Mutating a nanobody against a bacterial DUF3221 protein

The target was a bacterial protein containing a DUF3221 domain. The site spanned several strands, neighboring loops and a short helical stretch, mixing hydrophobic and charged side chains.

Target sequence: TKTEQIEGYIIKVEENGILVADDITSDKYEAIKDKSISELTEEGISLVYFSNDDISNIRVGNKLEIWFVGNIAASYPGQARAIKIEVIE

Starting nanobody: QVQLVETGGGLVQPGGSLRLSCAASGFTFVHFGMGWARQVPGKGLEWVSYIFIKGPTLYQDSVKGRFTISRDNAKSTVYLQMNSLKPEDTAVYYCATNAILGPGYDGLASWGQGTQVTVSS

Every structure and effect described here was computed, and none was confirmed by experiment. Numbering is sequential along each chain, without an antibody scheme. Mutations were always in the binder, and the residues they touched belong to the target. Each trial was compared with the reference, the best design up to then.

The first trial changed phenylalanine 52 to glycine and threonine 57 to serine in CDR2. Phe52 had packed against Ile6, Val48, Phe50 and Phe68, while Thr57 grazed Glu4 and Gly70. The variant was predicted to be far less able to bind. No reliable pose emerged, plausibly because glycine left that hydrophobic patch uncovered.

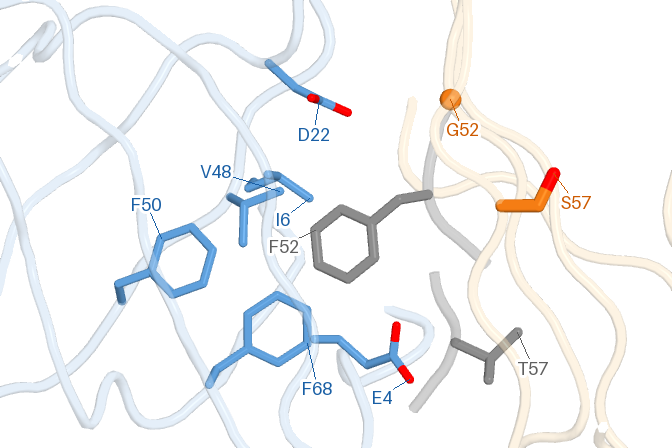
Phenylalanine 52 to glycine and threonine 57 to serine near target Ile6, Val48 and Phe68, with old side chains gray, new ones orange and target residues blue. The close-ups each come from a single predicted structure, whose polar contacts are dashed; the description keeps to bonds found in a majority of the models.

The next trial combined threonine 57 to tyrosine, leucine 58 to phenylalanine, isoleucine 100 to leucine and aspartate 106 to phenylalanine. Leu58 had rested on Phe68 and Gly70 through Ile72. In CDR3, Ile100 touched Val48, Ile72, Gly78 and Gln79, and Asp106 touched Tyr76. The predicted effect was much weaker binding. The pose was uncertain, and the added rings may have crowded the interface.

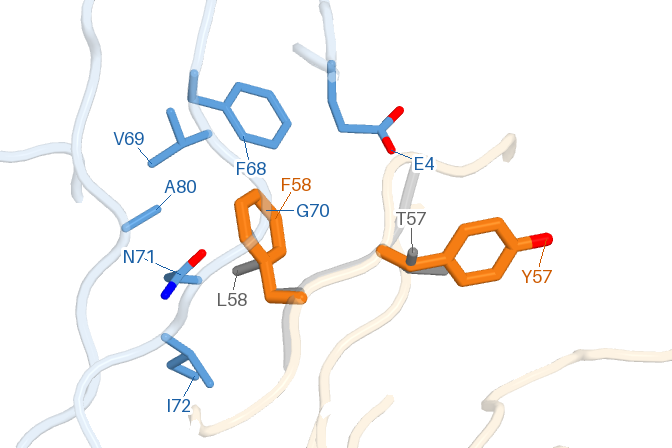
Leucine 58 to phenylalanine and threonine 57 to tyrosine, overlaid on the reference pose near target Glu4, Phe68 and Ile72.

Phenylalanine 32 to serine, phenylalanine 52 to isoleucine, isoleucine 53 to lysine and leucine 58 to glutamine came next. Phe32, in CDR1, had touched Gly44, and Ile53 lay against Asp22 and Ser46. The modelled complex formed far less readily. It had no dependable pose, perhaps because so much nonpolar surface disappeared together.

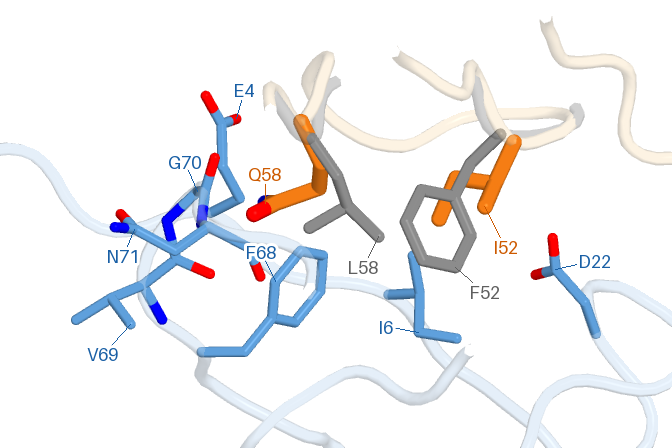
Leucine 58 to glutamine and phenylalanine 52 to isoleucine, overlaid on the reference pose near target Ile6 and Phe68.

Another trial paired isoleucine 100 to glutamate with leucine 101 to phenylalanine. Besides its packing, Ile100 had made a backbone hydrogen bond with Tyr49, and Leu101 packed against Leu47. The variant was predicted to bind less favorably than the reference. Glu100 kept no stable contact, Phe101 only brushed Leu47, and the binder's Gly33 and Tyr105 lost hydrogen bonds. A charge probably suited the largely nonpolar surroundings of position 100 poorly.

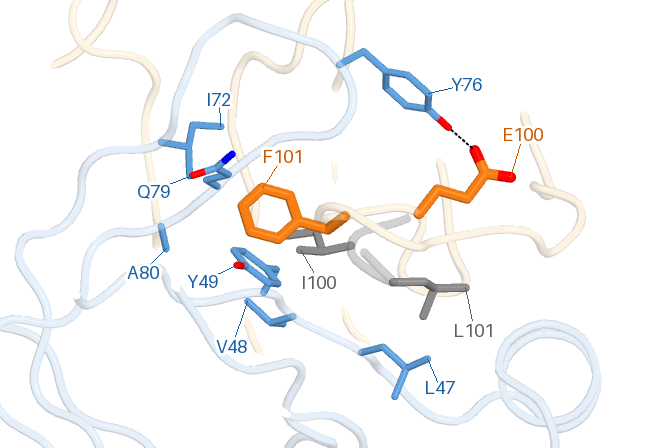
Isoleucine 100 to glutamate and leucine 101 to phenylalanine near target Leu47, Val48 and Ile72, with the old binder overlaid on the new pose.

Phenylalanine 52 to threonine, tyrosine 59 to phenylalanine, isoleucine 100 to methionine and glycine 102 to serine followed. Alongside the packing at 52 and 100, Tyr59 had bonded backbone to backbone with Gly70 and Ile72, and Gly102 skimmed Tyr49. This form was predicted to perform far worse. No trustworthy pose resulted, and losing the Phe52 ring was again a suspect.

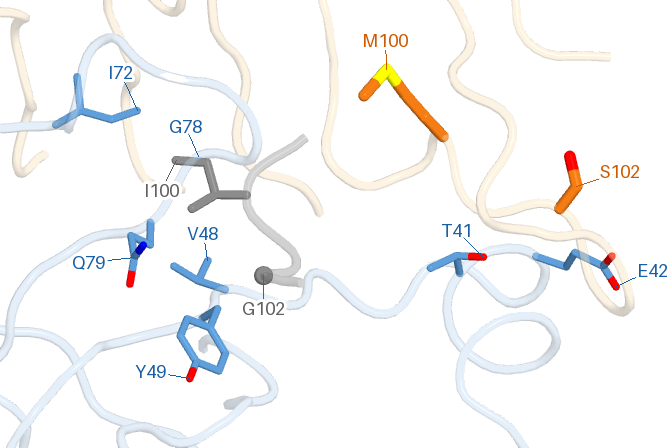
Isoleucine 100 to methionine and glycine 102 to serine, overlaid on the reference pose near target Val48, Tyr49 and Ile72.

Isoleucine 53 to glutamate and lysine 54 to histidine altered the residues facing Asp22 and Asp23, where Lys54 had formed a salt bridge with Asp23. Modelled association deteriorated sharply. The pose was unresolved, but trading a positive charge for a negative one beside these aspartates would likely be repulsive.

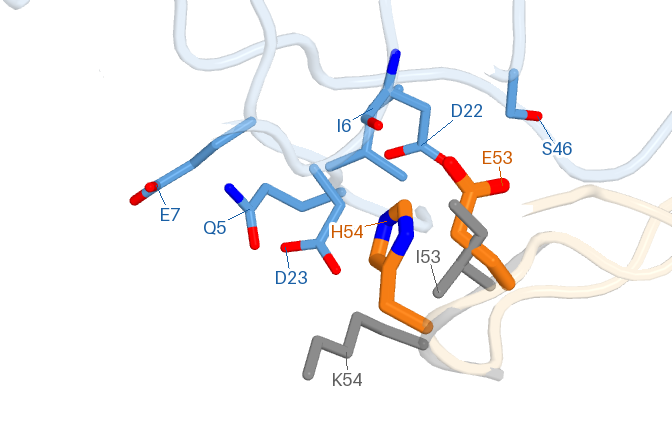
Isoleucine 53 to glutamate and lysine 54 to histidine, overlaid on the reference pose near target Asp22 and Asp23.

Isoleucine 100 to leucine was then paired with glycine 104 to aspartate. Ile100 had sat between Val48 and Ile72, whereas Gly104 had no lasting contact. The variant was predicted to be better able to bind and became the reference, carrying both mutations forward. Leu100 kept the same partners, and the binder's Tyr105 gained packing against Lys12 and Leu19. Asp104 lay near the like-charged Glu14, so its own contacts did not explain the gain. A subtle resettling of CDR3 might have.

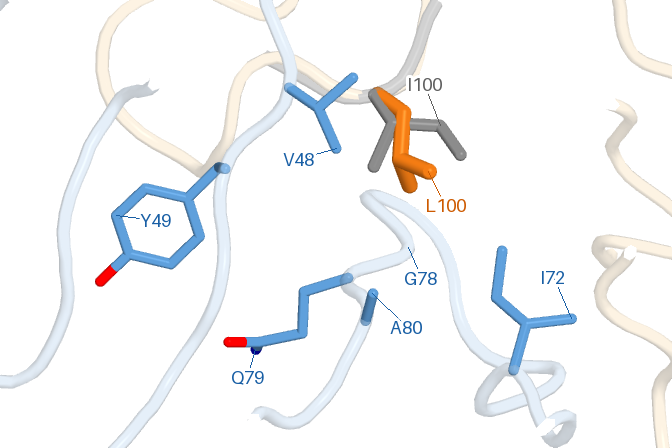
Isoleucine 100 to leucine among target Val48, Tyr49, Ile72 and Gln79.

Phenylalanine 52 to tyrosine and threonine 57 to histidine revisited the hydrophobic patch around Phe68 and the light contact with Glu4. The expected effect was much weaker binding. No credible pose remained. The patch may not have accommodated a hydroxyl, though histidine could equally have been responsible.

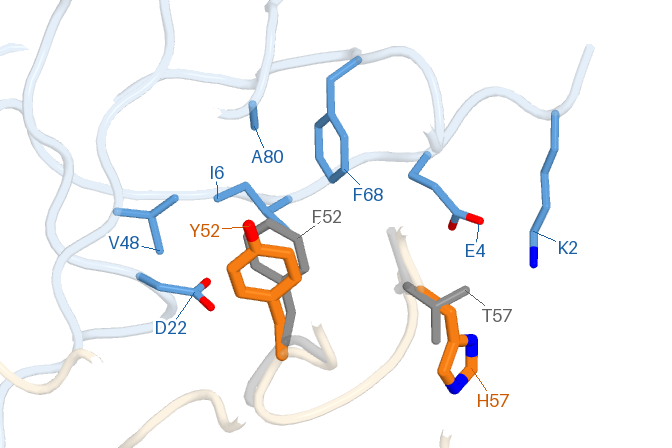
Phenylalanine 52 to tyrosine and threonine 57 to histidine, overlaid on the reference pose near target Glu4, Ile6 and Phe68.

The next trial made tyrosine 59 to isoleucine, asparagine 98 to aspartate, leucine 101 to arginine and aspartate 106 to glycine. The old residues had contacted the Gly70 and Ile72 backbone, Thr41, Leu47 and Tyr76, respectively. The complex was predicted to form far less readily. Ile59 kept the backbone bonds, while Asp98 hydrogen-bonded to Ser46 and Arg101 to Leu47. However, Gly106 left Tyr76, and the binder's Leu100 lost Val48. The new polar bonds apparently could not repay such losses.

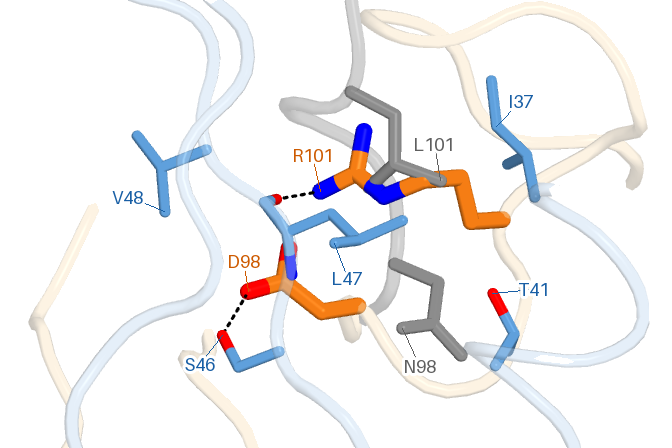
Leucine 101 to arginine and asparagine 98 to aspartate near target Ser46 and Leu47, with the old binder overlaid on the new pose.

Phenylalanine 52 to histidine, lysine 54 to proline, tyrosine 59 to histidine and leucine 108 to isoleucine came together. The old residues had supplied hydrophobic packing, the Asp23 salt bridge, backbone pairing and contact with helical Ile37 and Ser38. The variant was computed to bind far less favorably. Its placement was unreliable, possibly because both the phenyl ring and the salt bridge were gone.

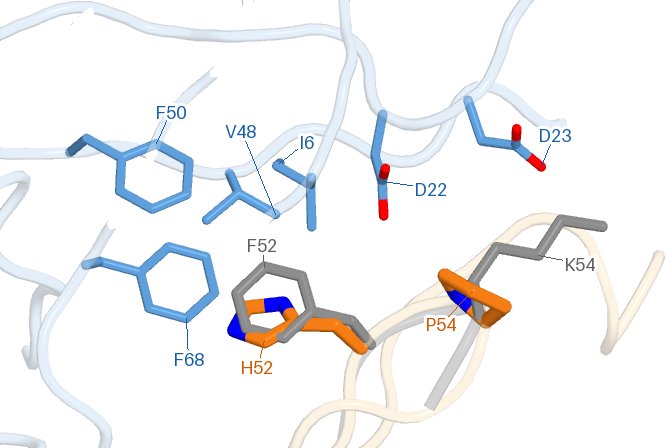
Phenylalanine 52 to histidine and lysine 54 to proline, overlaid on the reference pose near target Asp23, Phe50 and Phe68.

Next came phenylalanine 32 to tyrosine, isoleucine 53 to proline, leucine 58 to isoleucine and leucine 100 to isoleucine. These positions had touched Gly44, Asp22, Phe68 and Val48, respectively, among others. This form was computed to perform far worse. Tyr32 added a hydrogen bond to Gly44 and Ile58 kept its partners, but Pro53 nearly lost contact and Ile100 left its site. Isoleucine had fitted there originally, so proline may have disturbed the wider fit.

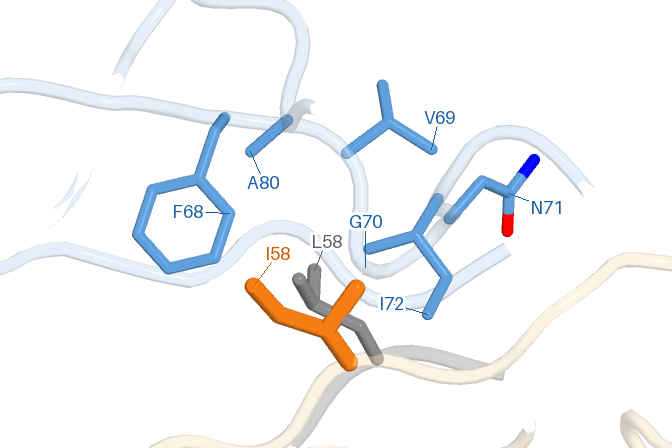
Leucine 58 to isoleucine beside target Phe68, Gly70 and Ile72.

Threonine 28 to proline joined phenylalanine 32 to tyrosine, leucine 100 to isoleucine and leucine 101 to isoleucine. Thr28 had no stable contact, Phe32 touched Gly44, Leu100 paired with Tyr49, and Leu101 touched Leu47. Predicted association deteriorated. Ile100 moved onto Leu47, Ile101 took over the Tyr49 backbone bond, and the binder's Tyr105 exchanged Lys12 for Glu14. CDR3 seemed to have slipped by one residue into a poorer fit, here without Pro53.

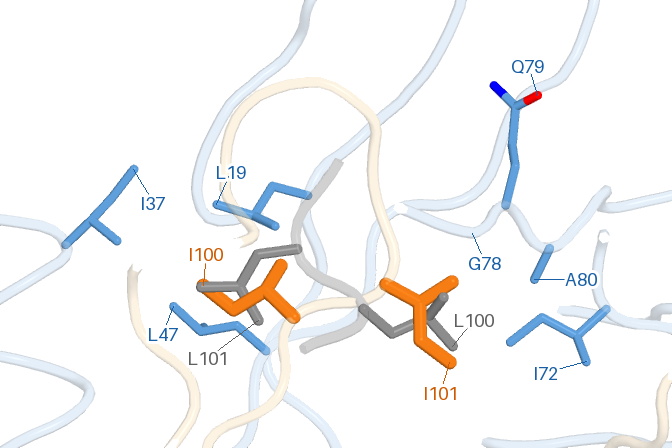
Leucine 100 to isoleucine and leucine 101 to isoleucine near target Leu47, Ile72 and Gly78.

Leucine 58 to serine, tyrosine 59 to leucine, asparagine 98 to lysine and aspartate 106 to glutamate followed. Leu58 and Tyr59 had lined the Gly70 loop, Asn98 touched Thr41, and Asp106 touched Tyr76. The variant was predicted to be far less able to bind. No convincing pose appeared, perhaps because serine could not cover Phe68 and Ile72.

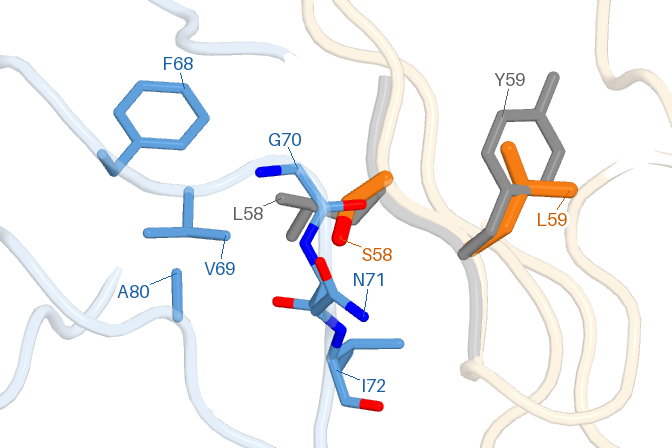
Leucine 58 to serine and tyrosine 59 to leucine, overlaid on the reference pose near target Phe68, Gly70 and Ile72.

Phenylalanine 32 to threonine and tyrosine 59 to phenylalanine altered the residues contacting Gly44 and the Gly70 loop. Predicted binding was neither stronger nor weaker, so the reference stayed. Thr32 only grazed the target, while Phe59 retained the backbone bonds. Neither the ring at 32 nor the hydroxyl at 59 appeared essential.

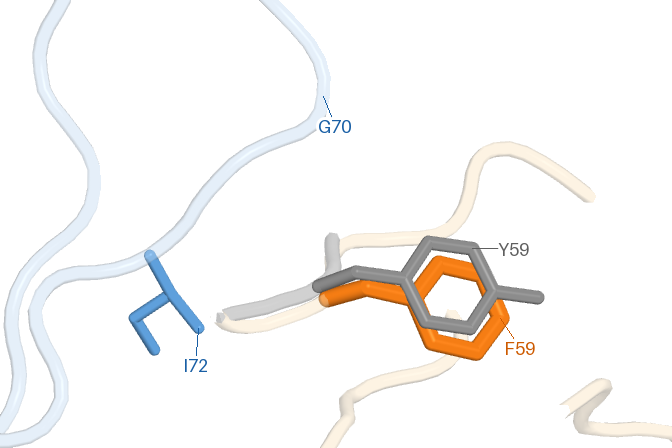
Tyrosine 59 to phenylalanine beside target Gly70 and Ile72.

Proline 56 to histidine was tried with glycine 102 to methionine. Pro56 had packed against Glu4, and Gly102 lightly touched Tyr49. The modelled complex formed far less readily. Without a reliable pose the cause was unclear, though proline and glycine often set loop shape.

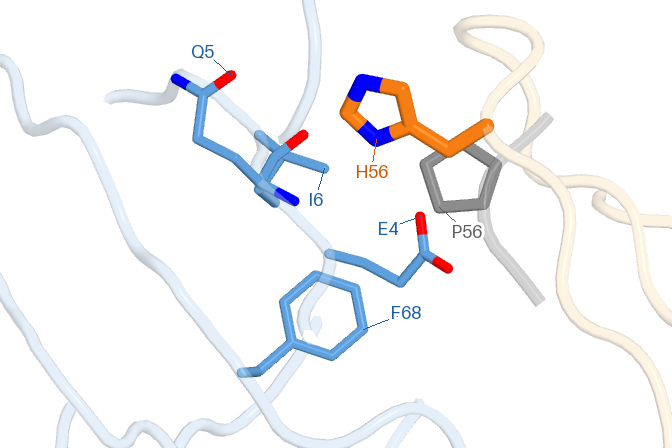
Proline 56 to histidine near target Glu4, Ile6 and Phe68.

Tyrosine 50 to threonine and leucine 101 to alanine shortened side chains that had packed against Val48 and Leu47, respectively. The variant was predicted to bind far less favorably. It found no dependable pose, plausibly because both mutations left gaps over this hydrophobic strand.

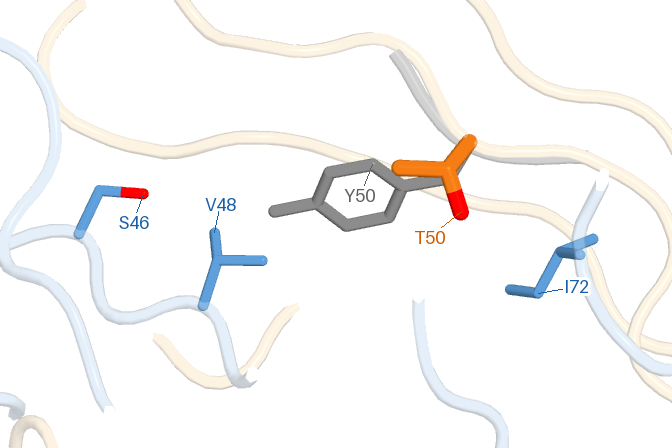
Tyrosine 50 to threonine, overlaid on the reference pose near target Ser46, Val48 and Ile72.

Another trial combined phenylalanine 32 to leucine, tyrosine 59 to phenylalanine, leucine 101 to isoleucine and aspartate 106 to glutamate. The old residues had contacted Gly44, the Gly70 loop, Leu47 and Tyr76. This form was predicted to perform better and became the reference. Leu32 reached Ile45 and Ser46 as well as Gly44, Phe59 and Ile101 kept their partners, and Glu106 only brushed Tyr76. The binder's Asn98 gained a hydrogen bond to the Leu47 backbone, and its Leu108 reached Thr41. These gains may have outweighed lost bonds to the target's Asn71, although no mutation was isolated.

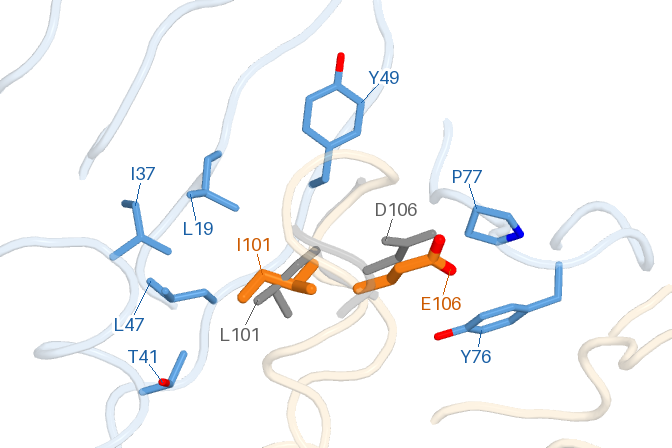
Leucine 101 to isoleucine and aspartate 106 to glutamate near target Leu47, Tyr76 and Pro77.

That design was the best overall, with a confidently modelled interface and far better predicted binding than the start. It carried Leu32, Phe59, Leu100, Ile101, Asp104 and Glu106.

Final sequence: QVQLVETGGGLVQPGGSLRLSCAASGFTFVHLGMGWARQVPGKGLEWVSYIFIKGPTLFQDSVKGRFTISRDNAKSTVYLQMNSLKPEDTAVYYCATNALIGPDYEGLASWGQGTQVTVSS

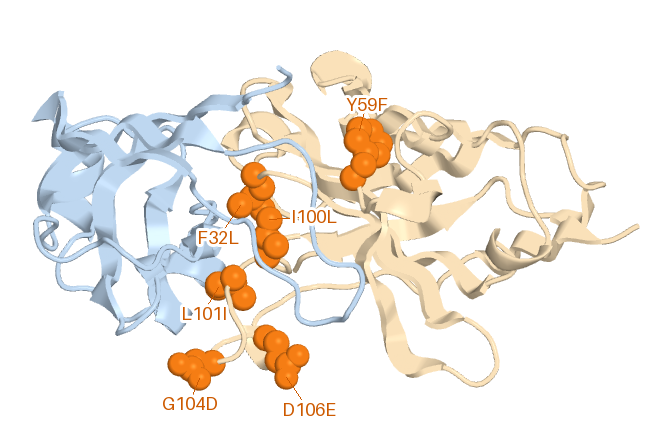
The final complex, with the target pale blue, the binder pale orange and side chains differing from the start as orange spheres.

For this target, the predictions favored hydrophobic packing supported by backbone pairing. In the binder, that meant phenylalanine at 52 over the patch around Phe68, leucine at 58 beside it, leucine at 100 against Val48 and Ile72, and a branched nonpolar residue at 101 on Leu47. Positions 59 and 100 supplied backbone bonds, while Ile53 and a positive Lys54 suited the target's aspartates. The binder's Leu32, Tyr105 and Leu108 extended the contact, and its unchanged framework Trp47 and Trp111 packed against the target's Tyr76.

The predictions disfavored variants that replaced Phe52, shrank the hydrophobic side chains at 50, 58 or 101, put charges at 53, 100 or 101, or replaced Pro56 and Gly102. Because mutations always came in groups, these preferences remained inferences.